Side-chain preferences of a minibinder against the DNA mimic protein DMP19

The surface covered by the binder was a largely helical face of a bacterial DNA mimic protein DMP19 C-terminal domain-containing protein, where asparagines, glutamines and acidic residues lay beside exposed aromatic rings. Variants of the 64-residue minibinder were each compared with the parent, the best design up to that round. Nothing was tested at the bench, and all structures and changes in binding were computed.

Target sequence: MNKNSALIDLSESERTKFGKEDFSAQSFPQKVFSAIWAAESEINNGGFAQYFQNTSCETAPFVFEAFEAIDAPRTADICRRAVAGAFPGGLPSTPEAISSAAADFTDDITEQLEALDSEFFQYPHNLTDLLFIFVSKHPEEFGPLPEVDDA

Starting binder sequence: RYILRPYERPDFLPEERRIYAEVDRWYAEAFARGESPEEAIRRYQGYIIEHRQEAHIAAAERRR

This is the structural model for those sequences.
């Protein structure tokens, strides 16, 4: 089993709160996992525009901190710039307001977000490795992880 | 409202384009079965990360 498969199994298990508990109620390690998993899932699917429009946008206020917490500051900065570019007056206070604004993004905002998608896809950090290290440091939250072949 | 729409980038390499087209087909099949977009992404999100992320990393290595 490789690190990516182990993280996929973990995301589907009861040992993570992503999709199972309100984000604001999650512990810090659970928020870090949920925000990164949401961002990677949505951005790889349809870019930052999809990320902000879908229900996982509830993690947007935390996504910068989440990537910093796993020691991925360059990816954290990409996400910070995506939020600042998409919401120049500040991130709306509710997920519903974020999503409604995202549904109405102008072409200019969409173009800015597409450039940031391209930066995200350069993968300046090994996010799979960093997230695996982070969850390994929190066995009280995620339990012991399976043995991986390329540790 | 939860969305999933085809996603294409002008800077994608052929392997990126192929993977994204394959995933778009999976979503089309899921919608034909009556799944919602949110159900579809949750069913496939782990595999999306694996397939699409690997393509992006390989493409980034080629650009270096």
């Amino acid at each position: 089993m490789n690190k990516n498969s182990a993280l996929i199994d973990l995301s589907e298990s009861e040992r993570t709160k992503f999709g199972k508990e309100d984000f604001s109620a999650q512990s810090f390690p659970q928020k870090v996992f949920s925000a990164i998993w949401a961002a990677e899932s949505e951005i790889n699917n349809g870019g930052f525009a999809q990320y902000f429009q879908n229900t996982s946008c509830e993690t947007a206020p935390f996504v910068f901190e989440a990537f910093e917490a796993i020691d991925a500051p360059r990816t954290a900065d990409i996400c910070r710039r995506a939020v600042a570019g998409a919401f120049p007056g500040g991130l709306p206070s509710t997920p519903e307001a974020i999503s409604s604004a995202a549904a109405d993004f102008t072409d200019d905002i969409t173009e800015q977000l597409e450039a940031l998608d391209s930066e995200f896809f350069q993968y300046p950090h090994n996010l799979t490795d960093l997230l695996f290290i982070f969850v390994s440091k929190h066995p009280e939250e995620f339990g012991p992880l399976p043995e991986v072949d390329d540790a | 409202r939860y969305i999933l729409r085809p996603y294409e980038r002008p800077d994608f390499l052929p392997e990126e384009r192929r993977i994204y087209a394959e995933v778009d087909r999976w979503y089309a099949e899921a919608f034909a079965r009556g799944e919602s977009p949110e159900e579809a992404i949750r069913r496939y999100q782990g595999y999306i990360i694996e397939h699409r992320q690997e393509a992006h990393i390989a493409a980034a290595e080629r650009r270096r």

The first round put histidine in place of Gln53 and isoleucine in place of His56, in the binder's second helix. The glutamine had touched target Tyr123 and hydrogen-bonded to Thr128, while the histidine had rested on target Phe121 and Tyr123. Computed binding fell sharply. The variant could not be placed reliably, and neither mutation could be blamed alone.

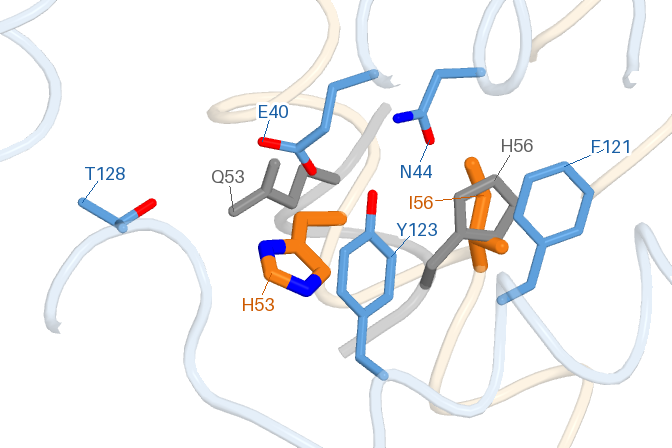
Histidine in place of Gln53 and isoleucine in place of His56, old side chains gray and new orange, with target Phe121, Tyr123 and Thr128 in blue. Only one of the repeated predictions is pictured each time, with dashes for its possible hydrogen bonds; the discussion ignores those that don't recur across predictions.

The next round combined glycine in place of Arg52 with phenylalanine in place of His56. The arginine, also in the second helix, had hydrogen-bonded to the backbone of target Asn44 and Asn45. The pair was predicted to weaken binding greatly. With no trustworthy pose, the cause remained unresolved.

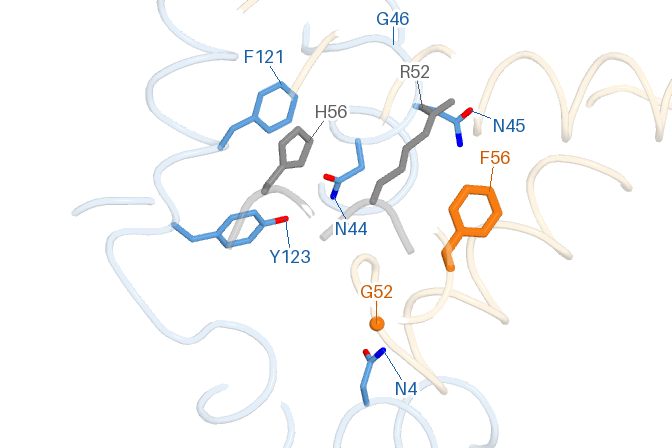
Glycine in place of Arg52 and phenylalanine in place of His56, laid onto the earlier pose, with target Asn44, Asn45, Phe121 and Tyr123.

Tyrosine in place of Leu4, a loop residue lying against target Asn45, came with alanine in place of binder Gln53, the partner of target Tyr123 and Thr128. Computed binding was essentially unchanged, and the parent was kept. The tyrosine only grazed the target, while the alanine still met Tyr123, suggesting that the bond to Thr128 was dispensable in this combination.

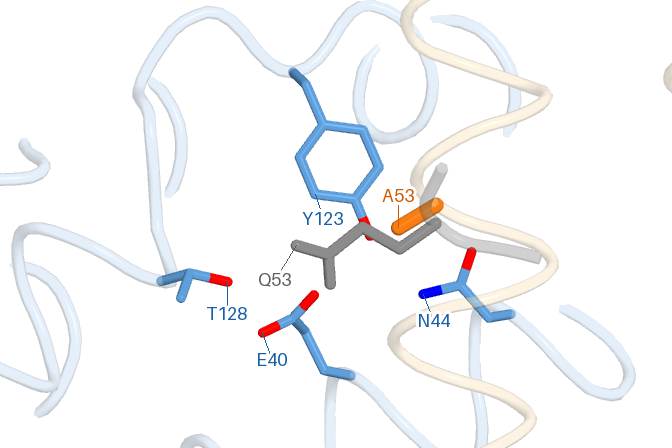
Alanine in place of binder Gln53, with target Tyr123 and Thr128.

Leucine in place of binder Gln53 then altered the same site alone. Predicted binding went down, and the pose was uncertain. Since alanine had been tolerated, a branched hydrocarbon fitting poorly among polar groups seemed a likelier cause than the missing hydrogen bond.

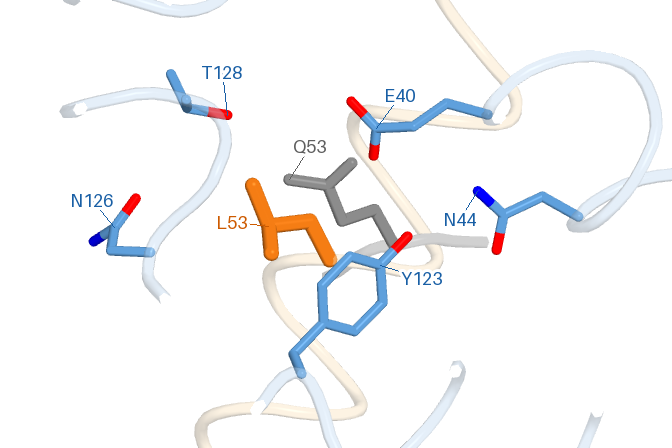
Leucine in place of binder Gln53, with target Glu40, Asn44, Tyr123 and Thr128.

The fifth round introduced methionine in place of loop residue Tyr7 and phenylalanine in place of second-helix Ile41. Both old residues had touched target Asn45, and the tyrosine had also met Gly46 and Phe121 and hydrogen-bonded to Asp117. Computed binding went up, and this variant became the parent. Met7 retained target Gly46 and Phe121, Phe41 spread across target Ser41, Glu42 and Asn45, and binder Arg5 gained contacts. The broader ring may have covered the target helix better, although neither mutation was isolated.

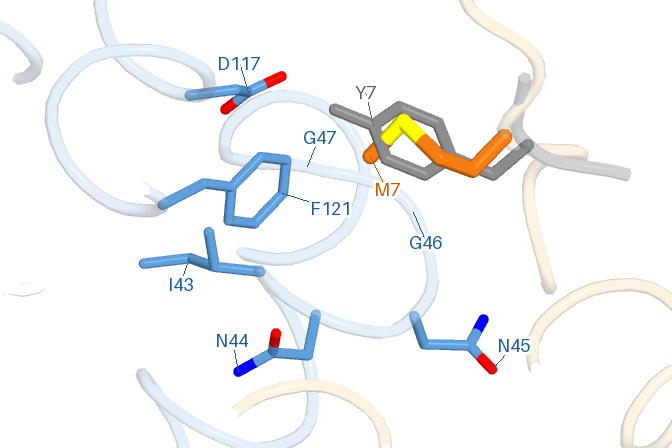
Methionine in place of Tyr7, with target Asn45, Gly46, Asp117 and Phe121.

Histidine in place of Arg5 was paired with tyrosine in place of His56. The loop arginine had lain along target Gly46, Ala49 and Gln50, and His56 against target Phe121 and Tyr123. The mutations were predicted to weaken binding. Both new residues kept those partners, but binder Arg9 lost its salt bridge to target Asp117 and its packing against Glu114, so the cost may have been indirect.

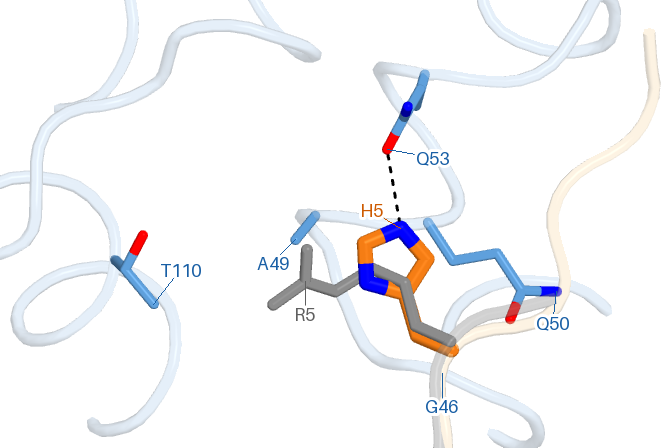
Histidine in place of Arg5, with target Gly46, Ala49, Gln50 and Gln53.

Valine in place of Tyr2 changed a loop residue that had hydrogen-bonded to target Glu42 and leaned on Asn54. Predicted binding held about level, and the tyrosine stayed. Valine still touched Asn54, and a new backbone hydrogen bond between binder Arg1 and target Thr55 perhaps offset the lost one.

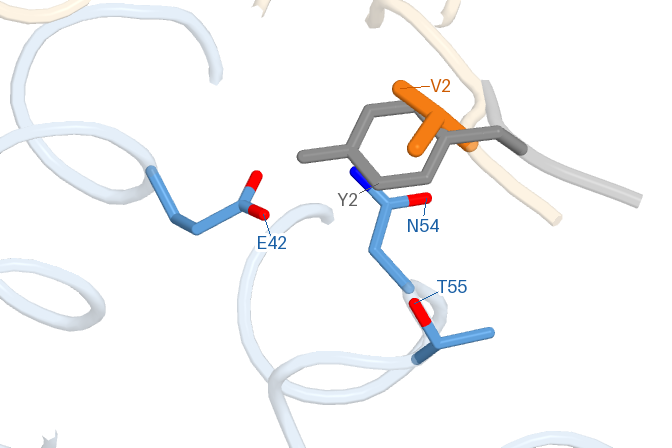
Valine in place of Tyr2, with target Glu42, Asn54 and Thr55.

The eighth round put phenylalanine in place of Leu4, which by then only brushed target Asn45 and Gln50, and glutamine in place of Glu38, a second-helix residue without a lasting target partner. Computed binding declined. Phe4 settled against target Asn45 and Gln38 remained unengaged, so the contacts offered no clear explanation.

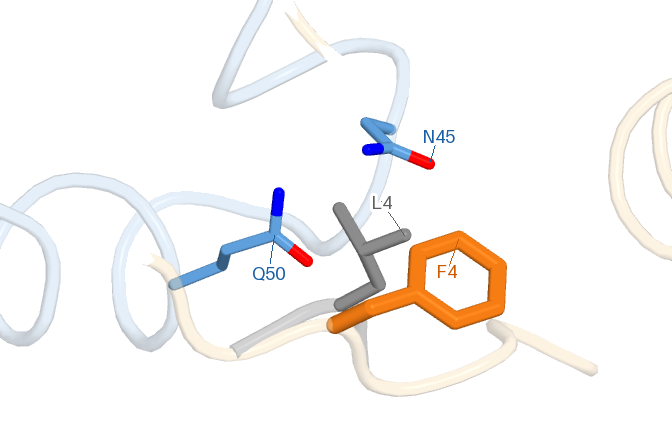
Phenylalanine in place of Leu4, with target Asn45 and Gln50.

Leucine in place of loop residue Phe12 accompanied arginine in place of second-helix Glu50. The old residues had touched target Phe121 and Asn4, respectively. This combination was predicted to weaken binding. Arg50 added contacts with target Ser5 and Ile8, but Leu12 no longer held Phe121, and losing that aromatic pairing may have outweighed the additions.

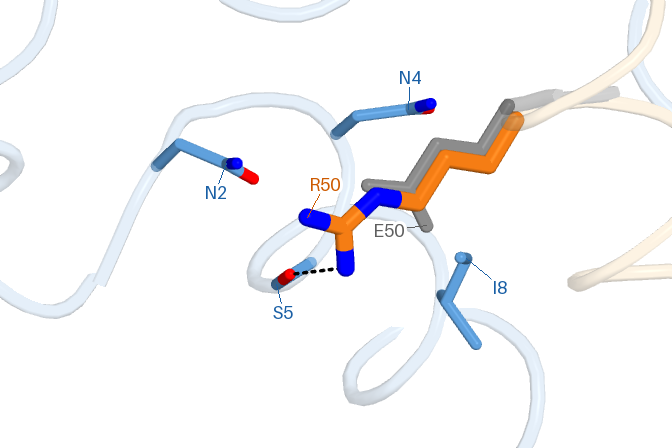
Arginine in place of Glu50, with target Asn4, Ser5 and Ile8.

At the binder's amino terminus, glutamate in place of Arg1 was tried with valine in place of Ile3. The arginine had skimmed target Gln53 and Asn54, while the isoleucine had packed against target Gln50 and Gln53 and bonded through its backbone to Asn54. Computed binding dropped. Val3 lost only Gln50, and Glu1 made no stable contact. Added negative charge may have suited this acidic target poorly.

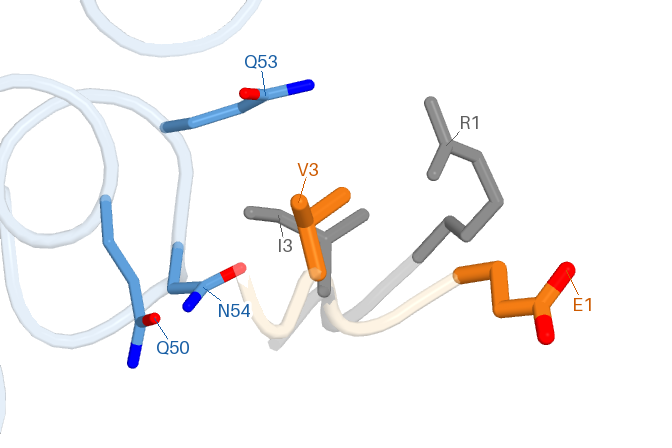
Valine in place of Ile3 and glutamate in place of Arg1, with target Gln50, Gln53 and Asn54.

The eleventh round brought glycine in place of Arg5, which had covered target Gly46, Ala49 and Gln50, and glutamate in place of Tyr27, which had packed against and hydrogen-bonded to target Asn45 from the first helix. A large fall in predicted binding followed. Gly5 kept just its backbone bond to Gln50, and Glu27 scarcely reached Asn45. Stripping packing from two sites at once was the probable cause.

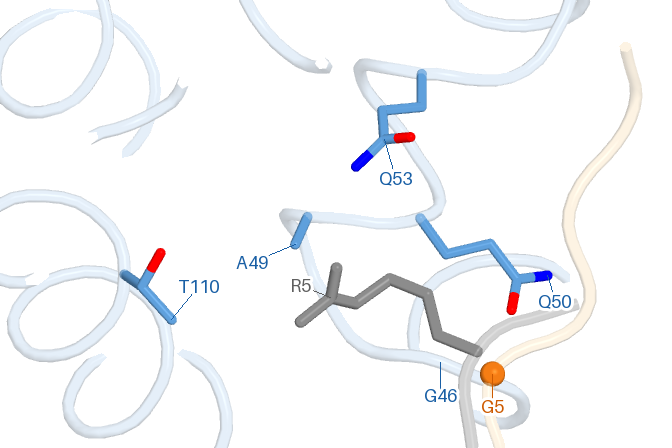
Glycine in place of Arg5, with target Gly46, Ala49 and Gln50.

Glutamate in place of Met7, the loop residue resting on target Gly46 and Phe121, was tested alone. It was predicted to weaken binding. The glutamate found no steady partner, presumably because a carboxylate was ill suited to a nonpolar patch near target Asp117.

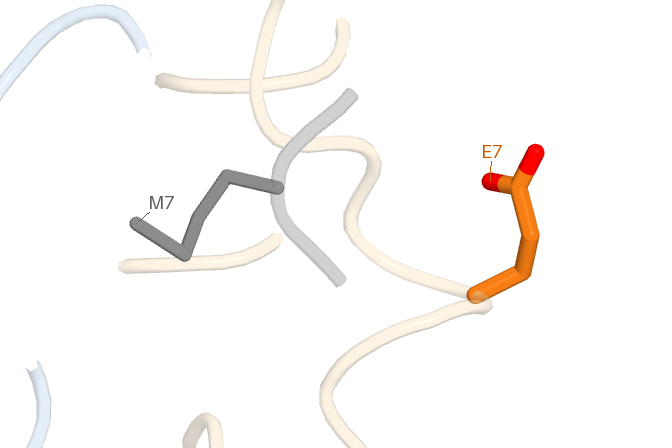
Glutamate in place of Met7, with the old binder laid onto the new pose and no target residue near enough to draw.

Alanines were next put in place of Tyr27 and Glu50, the binder's partners for target Asn45 and Asn4. Computed binding went down. Ala50 still touched Asn4, whereas Ala27 fell short of the target, which pointed to the missing tyrosine without proving it responsible.

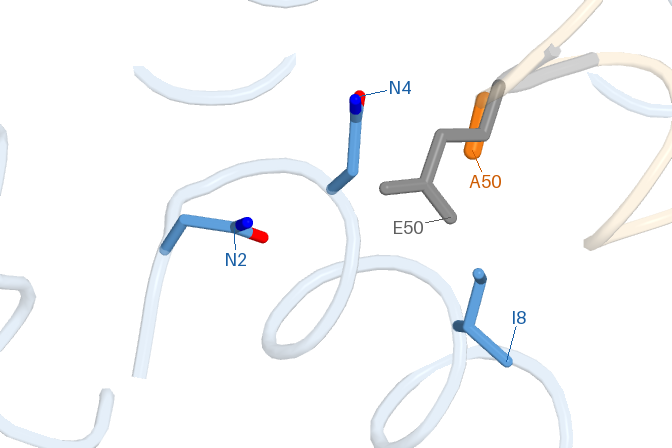
Alanine in place of Glu50, with target Asn2, Asn4 and Ile8.

Lysine in place of Tyr2 and serine in place of Ile3 altered the loop segment that had met target Glu42, Gln50, Gln53 and Asn54. Predicted binding weakened markedly. Lys2 lost the bond to Glu42 and barely reached Asn54, while Ser3 gave up Gln50. Two polar side chains together probably left the segment too little hydrophobic packing.

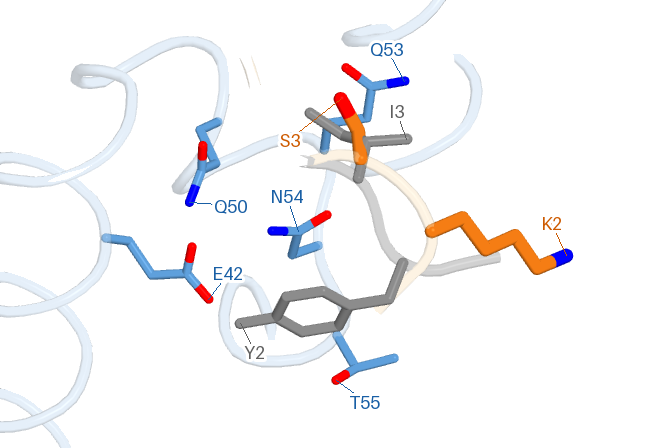
Serine in place of Ile3 and lysine in place of Tyr2, with target Glu42, Gln50, Gln53 and Asn54.

The fifteenth round put lysine in place of Met7, which had touched target Gly46 and Phe121, and glutamate in place of second-helix Ile57, which had touched target Tyr123. Computed binding fell steeply. Lys7 formed a salt bridge with target Glu114, and Glu57 merely grazed target Asn126. The new ion pair apparently could not repay the packing lost on both aromatic rings.

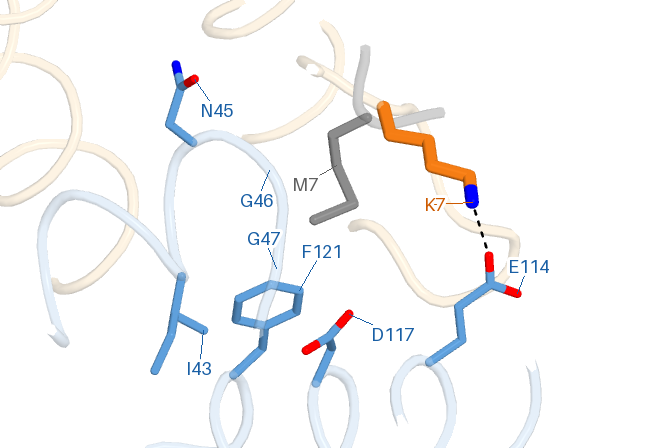
Lysine in place of Met7, with target Gly46, Glu114, Asp117 and Phe121.

Arginine in place of Val23 changed a first-helix position that had made no persistent contact with the target. The mutation was predicted to strengthen binding and was carried forward. Arg23 hydrogen-bonded to the backbone of target Asn45, its length probably spanning a gap that valine could not. Among other shifts, binder Arg52 lost its bond to the backbone of target Asn44.

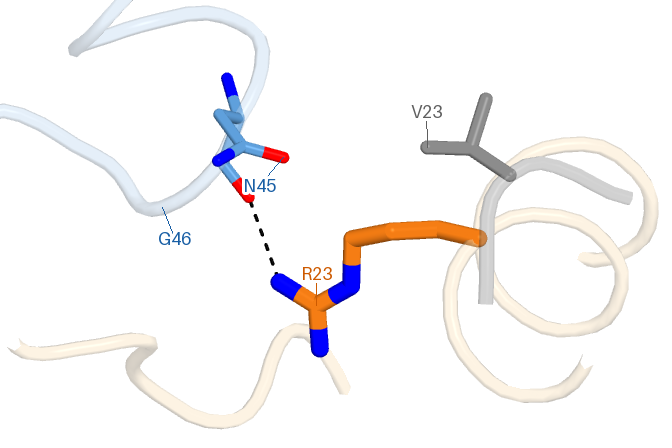
Arginine in place of Val23, with target Asn45 and Gly46.

Valine in place of Ile3 was then combined with glycine in place of Arg52. In this parent, the isoleucine had met target Gln53 and Asn54, and the arginine had only rested against target Asn44. Computed binding rose substantially, and both mutations were kept. Val3 preserved its contacts, Gly52 lay lightly against target Asn44 and Tyr123, and binder Met7 gained target Asn45. With Arg23 now bonding to the target backbone, Arg52 may have become redundant bulk. Both mutations had appeared earlier in poorer variants, but with other partners and parents, so credit could not be divided.

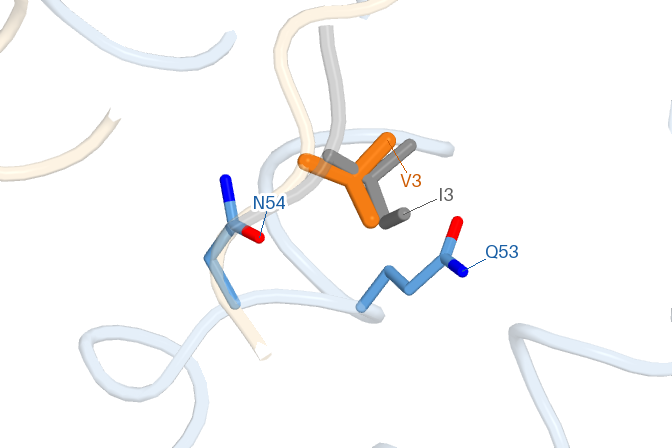
Valine in place of Ile3, with target Gln53 and Asn54.

This last variant was the best overall, with predicted binding far above that of the start. It carried the mutations to Val3, Met7, Arg23, Phe41 and Gly52.

Final binder sequence: RYVLRPMERPDFLPEERRIYAERDRWYAEAFARGESPEEAFRRYQGYIIEHGQEAHIAAAERRR

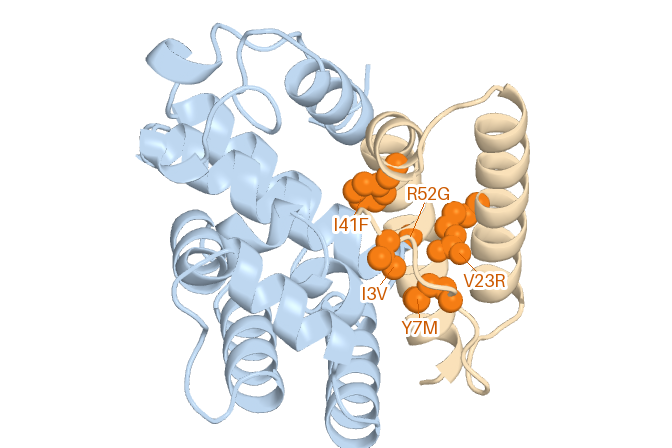
The final complex, with the target pale blue, the binder pale orange and side chains that differ from the start as orange spheres.

Taken together, the predictions favored a binder that enclosed target Asn44 and Asn45, with hydrogen bonds from binder Tyr20, Arg23 and Tyr27 and hydrophobic packing from Met7, Phe41 and Ile48. Of these, only the long donor at position 23 was shown to help by a single mutation. With it present, glycine at 52 together with valine at 3 was preferred. Binder Gln45 and Ile49 extended the interface around target Ser41 but, like Tyr20 and Ile48, were never varied.

Over target Phe121 and Tyr123, the predictions favored nonpolar or aromatic side chains, namely binder Met7, Phe12, His56 and Ile57, with glutamine preferred to leucine at binder position 53. The amino-terminal loop fared best with tyrosine or valine at 2, a branched hydrophobic residue at 3 and arginine at 5. The models disfavored variants with a charge at 7 or 57, a smaller side chain at 12 or 27, a replacement for His56, or lysine and serine at 2 and 3, although most of that evidence came from paired mutations.